Researcher: The target is the N-terminal MTTase domain of RimO, the ribosomal protein uS12 methylthiotransferase, from Anaeromyxobacter. The site is a pair of neighbouring helical stretches and an adjoining loop, and the binder is a nanobody.

The target sequence is TRVYLHTLGCPKNRVDSEVMLGTLTGAGYRLERDPAQADVIVVNTCGFIESAKEESVDAIVELAGMKQEGRCKKLVVTGCLVQRHAEELSAELPEVDHFLGTGAYAEIARVVSDAQA

The starting nanobody is EVQLLESGGGLVQAGDSLRLSCAASGRTSSIRSTGWFRQAPGKEREFVAAILSLPGLTYYADSVKGRFTISRDNAKNTVYLQMNSLKPEDTAIYYCAAGAGLSRREIRNPNYVDYWGQGTQVTVSS

Structure prediction before any mutation:
Amino acid sequence: TRVYLHTLGCPKNRVDSEVMLGTLTGAGYRLERDPAQADVIVVNTCGFIESAKEESVDAIVELAGMKQEGRCKKLVVTGCLVQRHAEELSAELPEVDHFLGTGAYAEIARVVSDAQA
Amino acid sequence: EVQLLESGGGLVQAGDSLRLSCAASGRTSSIRSTGWFRQAPGKEREFVAAILSLPGLTYYADSVKGRFTISRDNAKNTVYLQMNSLKPEDTAIYYCAAGAGLSRREIRNPNYVDYWGQGTQVTVSS
């Protein structure tokens, strides 16, 4: 399973993305640099300032297109925008399969798992 | 089957204020952005402002920033455009526009609009 991780905008997000990458590689996932070739896309959002929120929404919409134009089976959105607005984002973005707040990064491997009931 | 009904247009003098309303009806659950475009005689339809269902996101054309404010009343399913400090250059037919798009590219481009209103005339005399 190939995972593309898209990191927006701030130094804290870069650190959090490195933690998630370590967790994913430790669980045996391959990292992918081309979102069109990824089976799972993770967007690590920033909501610290207005321009970062705008950029985060643009990225989510663009990458959600990979479910139709690429190979993406699962779209995961995480980061501080999710932490602050989880319920509203979940209601308005049905194309996102999972939302993770900033406190739940350790669960990223479980969330991206192909295991289904 | 979303219907958008604009109101609030009219003739005003430069410096005046005007508030446009866009009431949405029908199957509005698919709408994630609502906004306004305008078209002056002989010109292309241009983006004015938009408000997203996502929290805290409003967008404005540079020509109206600081003068226009977009807002939403969810109980009435209505979006408002408060237009202050109006100039003759603001004269146009104002169209309410709605759709599922959320990105800046989608909301600013009339080709991505799913539903249009009939338009309301705003005329600003000098």
């Amino acid at each position: 399973t190939r995972v593309y991780l898209h990191t927006l905008g701030c130094p804290k997000n870069r650190v959090d993305s490195e933690v998630m990458l370590g967790t994913l590689t430790g669980a045996g996932y391959r990292l992918e640099r081309d979102p069109a070739q990824a089976d799972v896309i993770v967007v690590n959002t920033c909501g610290f300032i207005e321009s970062a929120k705008e950029e985060s929404v643009d990225a989510i919409v663009e990458l959600a297109g990979m479910k139709q134009e690429g190979r993406c089976k699962k779209l995961v959105v995480t980061g501080c925008l999710v932490q602050r607005h989880a319920e509203e984002l979940s209601a308005e973005l049905p194309e996102v399969d999972h939302f993770l707040g900033t406190g739940a990064y350790a669960e990223i491997a479980r969330v991206v798992s192909d295991a289904q009931a | 089957e979303v219907q958008l009904l604009e109101s609030g247009g009219g003739l005003v003098q430069a410096g005046d204020s005007l508030r446009l309303s866009c009431a949405a009806s029908g199957r509005t659950s698919s709408i994630r952005s609502t906004g306004w475009f305008r078209q002056a005689p002989g010109k292309e339809r241009e983006f004015v402002a938009a408000i997203l269902s996502l929290p805290g996101l409003t967008y404005y054309a540079d020509s109206v920033k600081g003068r226009f404010t977009i807002s939403r009343d969810n109980a009435k399913n209505t979006v408002y455009l408060q237009m202050n400090s109006l100039k003759p250059e603001d004269t146009a037919i104002y169209y309410c526009a709605a759709g599922a798009g959320l990105s800046r590219r989608e909301i600013r481009n009339p080709n991505y609009v799913d539903y249009w209103g009939q338009g309301t005339q705003v005329t600003v005399s000098s």

Modeller: Numbering runs sequentially along each chain, without an antibody scheme. All structures and binding effects here are computed rather than measured, so they may be mistaken. Each candidate is compared with the parent, the best design so far.

Researcher: The first candidate carries L57F and L102D. In CDR2, L57 rests against target K53 and V57, while L102 in CDR3 touches target V61.

Modeller: Predicted affinity falls sharply, and the model finds no reliable binding orientation. A bulky ring may crowd the helix, or aspartate may be a poor partner for a nonpolar valine. The two effects can't be separated.

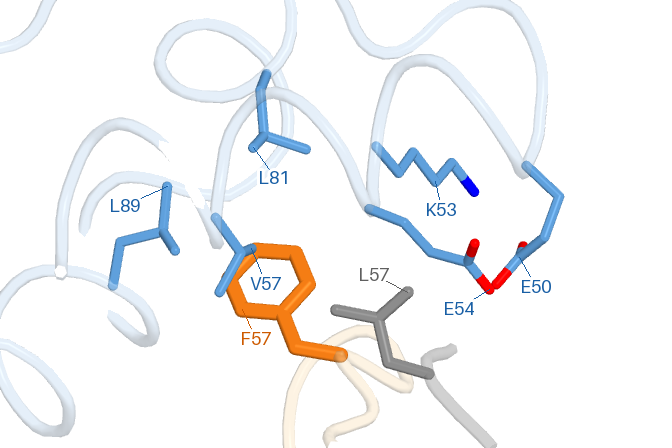
L57F near target K53, V57 and L89, with the old side chain gray, the new one orange and target residues blue. Throughout, dashed lines are the polar contacts of just the one model drawn; the description keeps to bonds found in a majority of the models.

Researcher: What about S53Y with Y59N, both in CDR2? S53 hydrogen-bonds to target E92, and Y59 lies against target E54.

Modeller: The pair is strongly disfavored by the calculation, with no dependable placement. Tyrosine may not fit where serine does, and asparagine may be too short to replace the ring at 59.

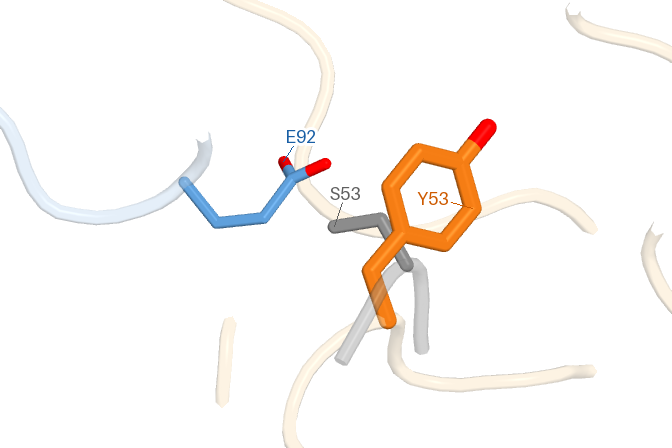
S53Y beside target E92.

Researcher: Next come R32N, S53R and L102V. R32, in CDR1, hydrogen-bonds to the backbone of target E92 and forms a salt bridge with E95. S53 meets E92, and L102 meets V61.

Modeller: By the model, this candidate is much less likely to bind, and its position is unresolved. Asparagine lacks arginine's reach and charge, and valine is shorter than leucine, but any of the three substitutions could be responsible.

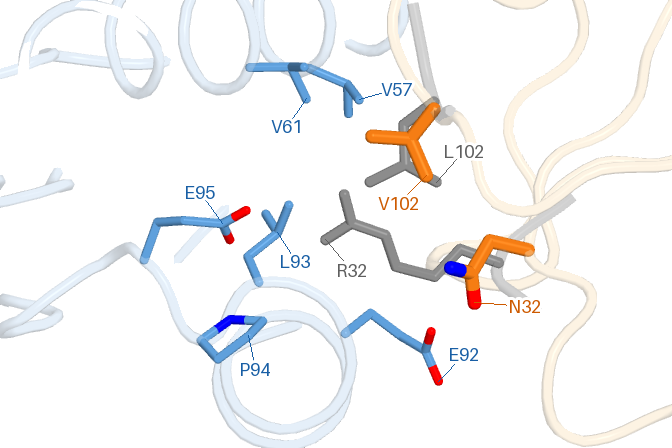
L102V and R32N with target V61, E92 and E95.

Researcher: And S53R with N111D? S53 has its hydrogen bond to target E92, while N111 in CDR3 has no lasting contact.

Modeller: Predicted affinity increases, so both substitutions enter the parent. R53 forms a salt bridge with E92, although binder L54 loses touch with target L93. D111 stays out of contact, making the charge pair the likelier explanation. Arginine at 53 evidently can be accommodated, which shifts suspicion in the previous candidate toward R32N or L102V.

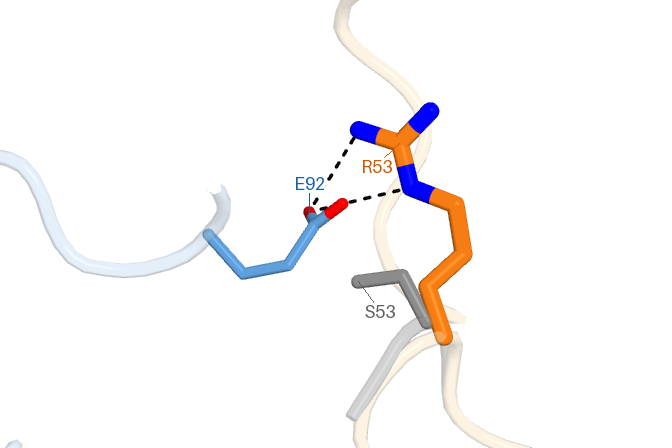
S53R beside target E92.

Researcher: What do P55F and R105K do? P55 in CDR2 sits against target H85 and E88. R105 in CDR3 has no steady partner.

Modeller: Predicted affinity rises substantially, and this becomes the parent. F55 keeps those neighbours, reaches target K53, L81 and L89, and hydrogen-bonds to E88 through the backbone. K105 only grazes target E62. Nearby, binder L54 trades target V57 for E88, and R104 leaves target E54. The ring probably fills a hydrophobic space between the helices, and replacing proline also frees a backbone NH, though P55F isn't tested alone.

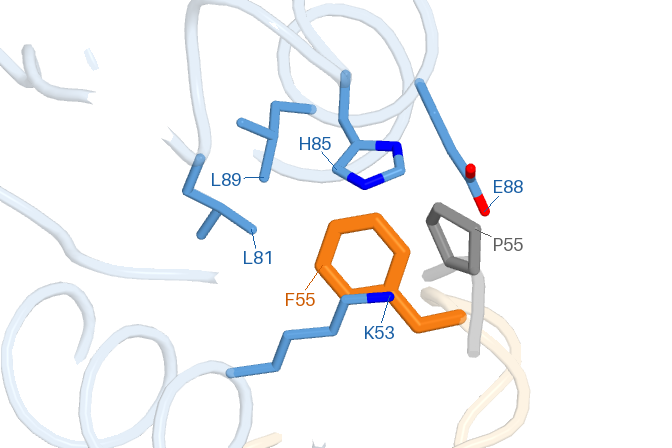
P55F among target K53, L81, H85, E88 and L89.

Researcher: Now take R53S, L54I and F55L. R53 pairs with target E92, L54 touches E88, L89 and E92, and F55 lies between the helices.

Modeller: Predicted affinity is essentially unchanged, and the parent stays. S53 hydrogen-bonds to E92, and I54 loses L89. L55 retains target L81, H85, L89 and the backbone bond to E88. This patch seems to accept other aliphatic side chains, though the contacts don't explain why losing the salt bridge costs so little.

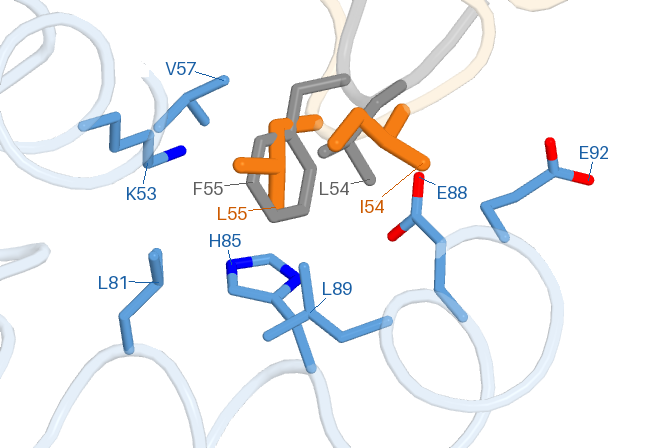
F55L and L54I with target L81, H85, E88, L89 and E92.

Researcher: How about R32K, F55L and K105R? R32 holds target E92 and E95, F55 spans K53 to L81 and L89, and K105 brushes E62.

Modeller: This one is disfavored by the calculation. K32 keeps the backbone bond to E92 but loses the E95 salt bridge. L55 lacks K53, L81 and the E88 hydrogen bond, and R105 has no stable contact. Since the previous candidate tolerates F55L, the lost salt bridge is a plausible contributor.

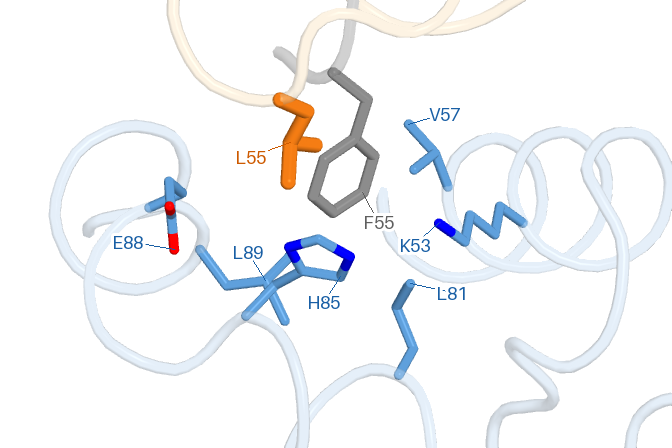
F55L near target K53, L81, H85 and L89.

Researcher: In CDR3, consider L102Y and S103V. Both old residues touch target V61, and S103 also touches D58.

Modeller: Predicted affinity decreases steeply. Both replacements still meet V61, but position 103 loses D58, as does the backbone hydrogen bond from binder R104. Larger side chains may displace the loop, and CDR2's added contact with target V57 apparently can't compensate.

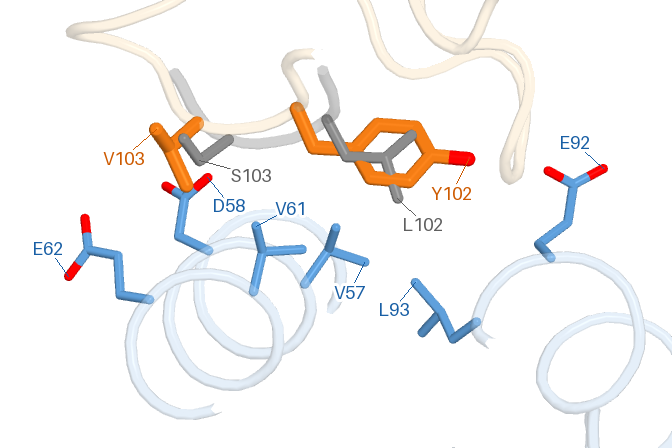
L102Y and S103V with target D58, V61 and E62.

Researcher: What happens with R32E and Y59H? R32 has its links to target E92 and E95, and Y59 rests on target E54.

Modeller: The model makes binding far less likely and settles on no trustworthy arrangement. Glutamate at 32 would face acidic residues, so repulsion is a reasonable guess. Histidine's share is unknown.

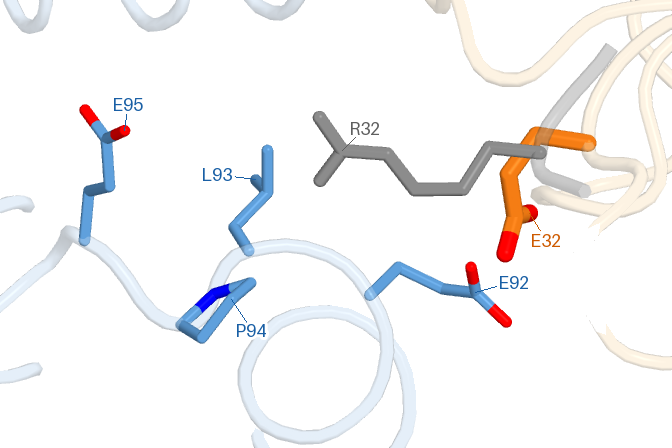
R32E near target E92, L93, P94 and E95.

Researcher: Then there are L52N in CDR2 and G101S in CDR3. L52 only skims target V57, and G101 has no regular contact.

Modeller: There is a large fall in predicted affinity. Neither new residue engages the target. Binder L54 and F55 gain target V57, but L102 loses V61 and R104 no longer lies against D58. The effect may be indirect, with leucine supporting the loops or glycine permitting a particular bend.

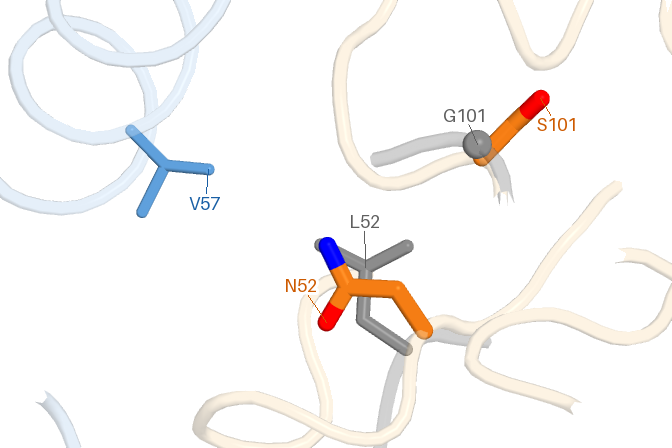
L52N and G101S with target V57.

Researcher: What of L54F with L57G? L54 touches target E88, L89 and E92, and L57 now lies along target E50, K53 and E54.

Modeller: The calculation heavily disfavors them and gives no credible complex. Phenylalanine may be too large at 54, while glycine removes the side chain at 57 and may loosen CDR2.

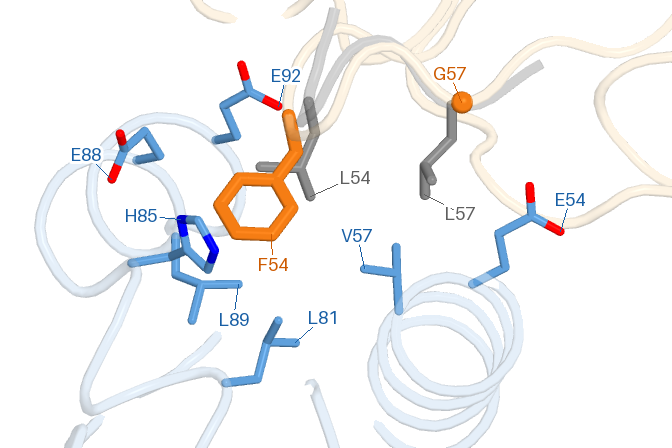
L54F and L57G with target E54, V57, E88, L89 and E92.

Researcher: Suppose L54F comes with L102F. Those leucines lie by target L89 and V61, respectively.

Modeller: Predicted affinity drops far below the parent's, again without a well-defined orientation. The shared L54F suggests limited room there, but each candidate has another substitution that could account for the result.

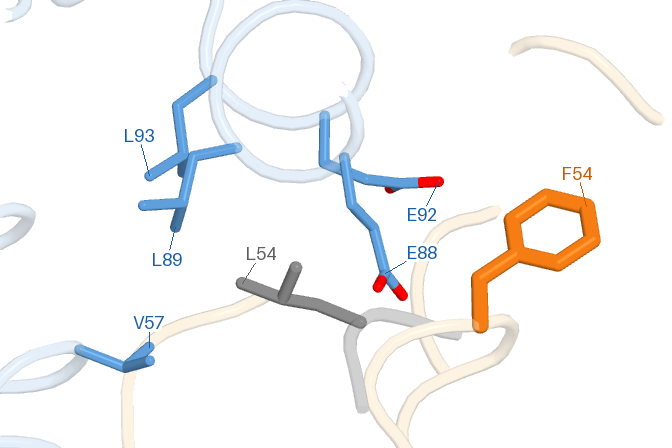
L54F near target V57, L89 and E92, with the variant laid onto the earlier design's pose.

Researcher: Another candidate combines L54K and R104Y. L54 sits by target L89 and its flanking glutamates. R104 has a salt bridge and a backbone hydrogen bond with target D58.

Modeller: It is much less likely to bind, by the model, which cannot place it with confidence. Lysine would bring charge against a nonpolar leucine, and tyrosine cannot make the salt bridge. Either could matter.

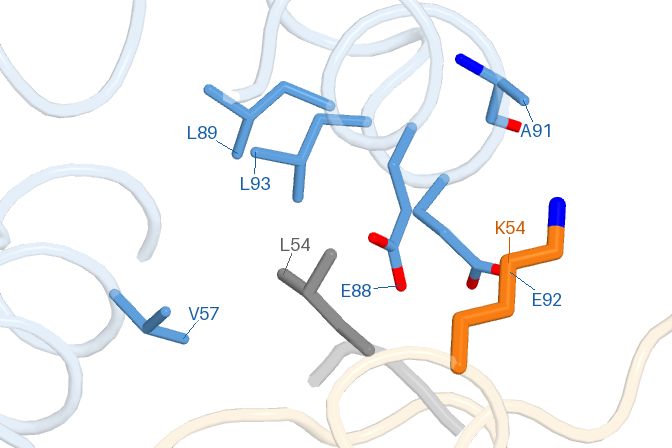
L54K near target E88, L89 and E92, with the variant laid onto the earlier design's pose.

Researcher: And Y59K, S103R and D111G? Y59 touches target E54, S103 touches D58 and V61, and D111 has no steady contact.

Modeller: These are favored by the calculation, and all three pass into the parent. K59 forms salt bridges with E54 and D58. R103 lies along target V61, E62 and G65, pairing its charge with E62 and E69. G111 remains out of contact. Binder L54, F55 and L57 gain target V57, while the backbone bonds to E88 and D58 disappear. Long, positive side chains probably suit this acidic helix, and removing aspartate may help too, though no substitution is isolated.

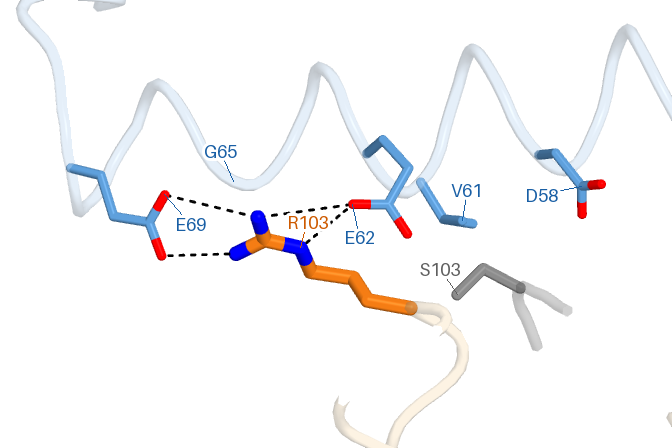
S103R with target D58, V61, E62, G65 and E69.

Researcher: How do F55Y, L57N and L102Y fare? F55 nestles among target V57, L81, H85 and L89. L57 touches target E54 and V57, and L102 touches V61.

Modeller: Predicted affinity decreases greatly, and no convincing orientation emerges. Each substitution adds a polar group at a largely nonpolar contact, where shedding water may be costly.

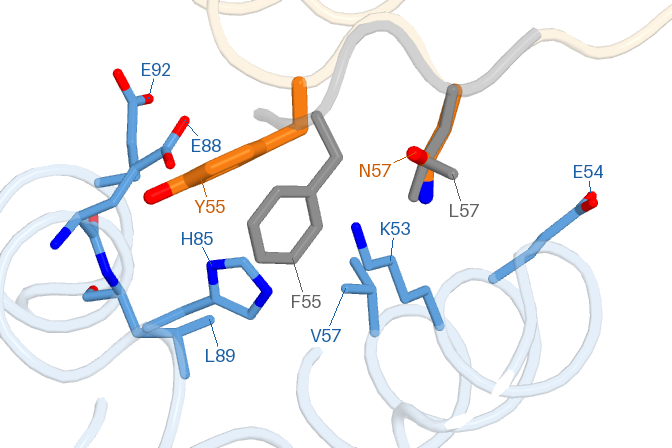
F55Y and L57N with target E54, V57, H85 and L89, the variant laid onto the earlier design's pose.

Researcher: What about T58E and L102I? T58 in CDR2 just brushes target E54, and L102 rests on V61.

Modeller: By the model, binding becomes far less likely. E58 still only grazes E54, but I102 moves to target E95, and binder R103 loses V61 and E62. Repulsion from E54 or isoleucine's different branching may shift the binder.

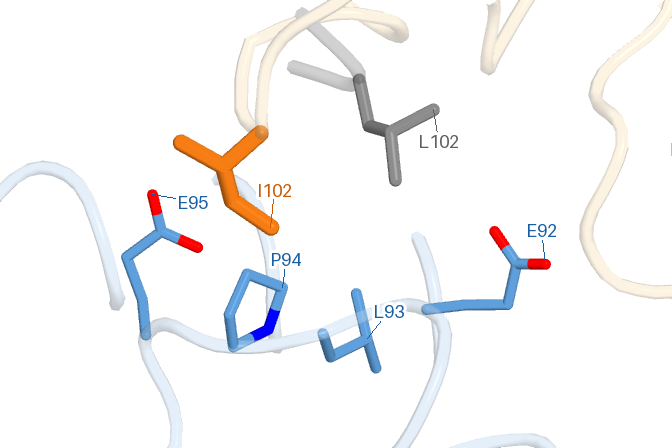
L102I near target E92, L93, P94 and E95, with the old binder laid onto the new pose.

Researcher: Which design is best overall?

Modeller: It is the one carrying S53R, P55F, Y59K, S103R, R105K and N111G. Its predicted affinity is far above the start's, and its interface is modelled with confidence.

Its sequence is EVQLLESGGGLVQAGDSLRLSCAASGRTSSIRSTGWFRQAPGKEREFVAAILRLFGLTKYADSVKGRFTISRDNAKNTVYLQMNSLKPEDTAIYYCAAGAGLRRKEIRNPGYVDYWGQGTQVTVSS

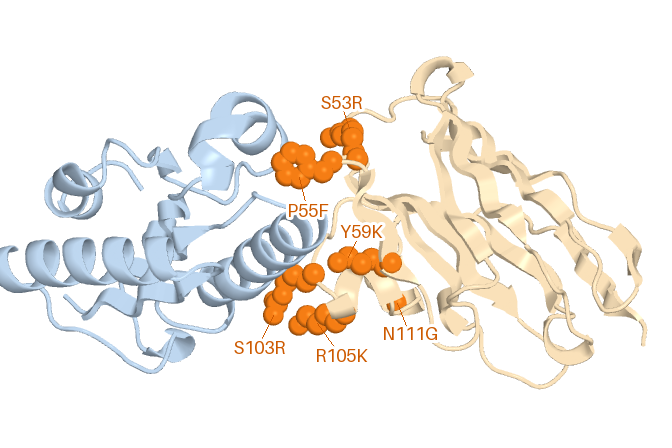
The final complex, with the target pale blue, the binder pale orange and side chains that differ from the start as orange spheres.

Researcher: So what does this target want from a binder?

Modeller: The predictions favor a hydrophobic centre ringed by positive charge. Binder L54, F55 and L57 cover the patch around target V57, L81 and L89, while L102 covers V61. Isoleucine at 54 and leucine at 55 are tolerated in one combination.

Around them, the model favors long basic side chains: binder R32 for target E95, R53 for E92, K59 for E54 and D58, R103 for E62 and E69, and K105 for E69. Binder R104 adds a backbone hydrogen bond to E62.

The calculation argues against rings at binder 54, 57 and 102, polar groups in the centre, and acids facing the target's acids. Every candidate replacing R32 or L102 is disfavored, as is the one changing L52 and G101. Because the substitutions come in groups, these preferences for individual positions remain inferences.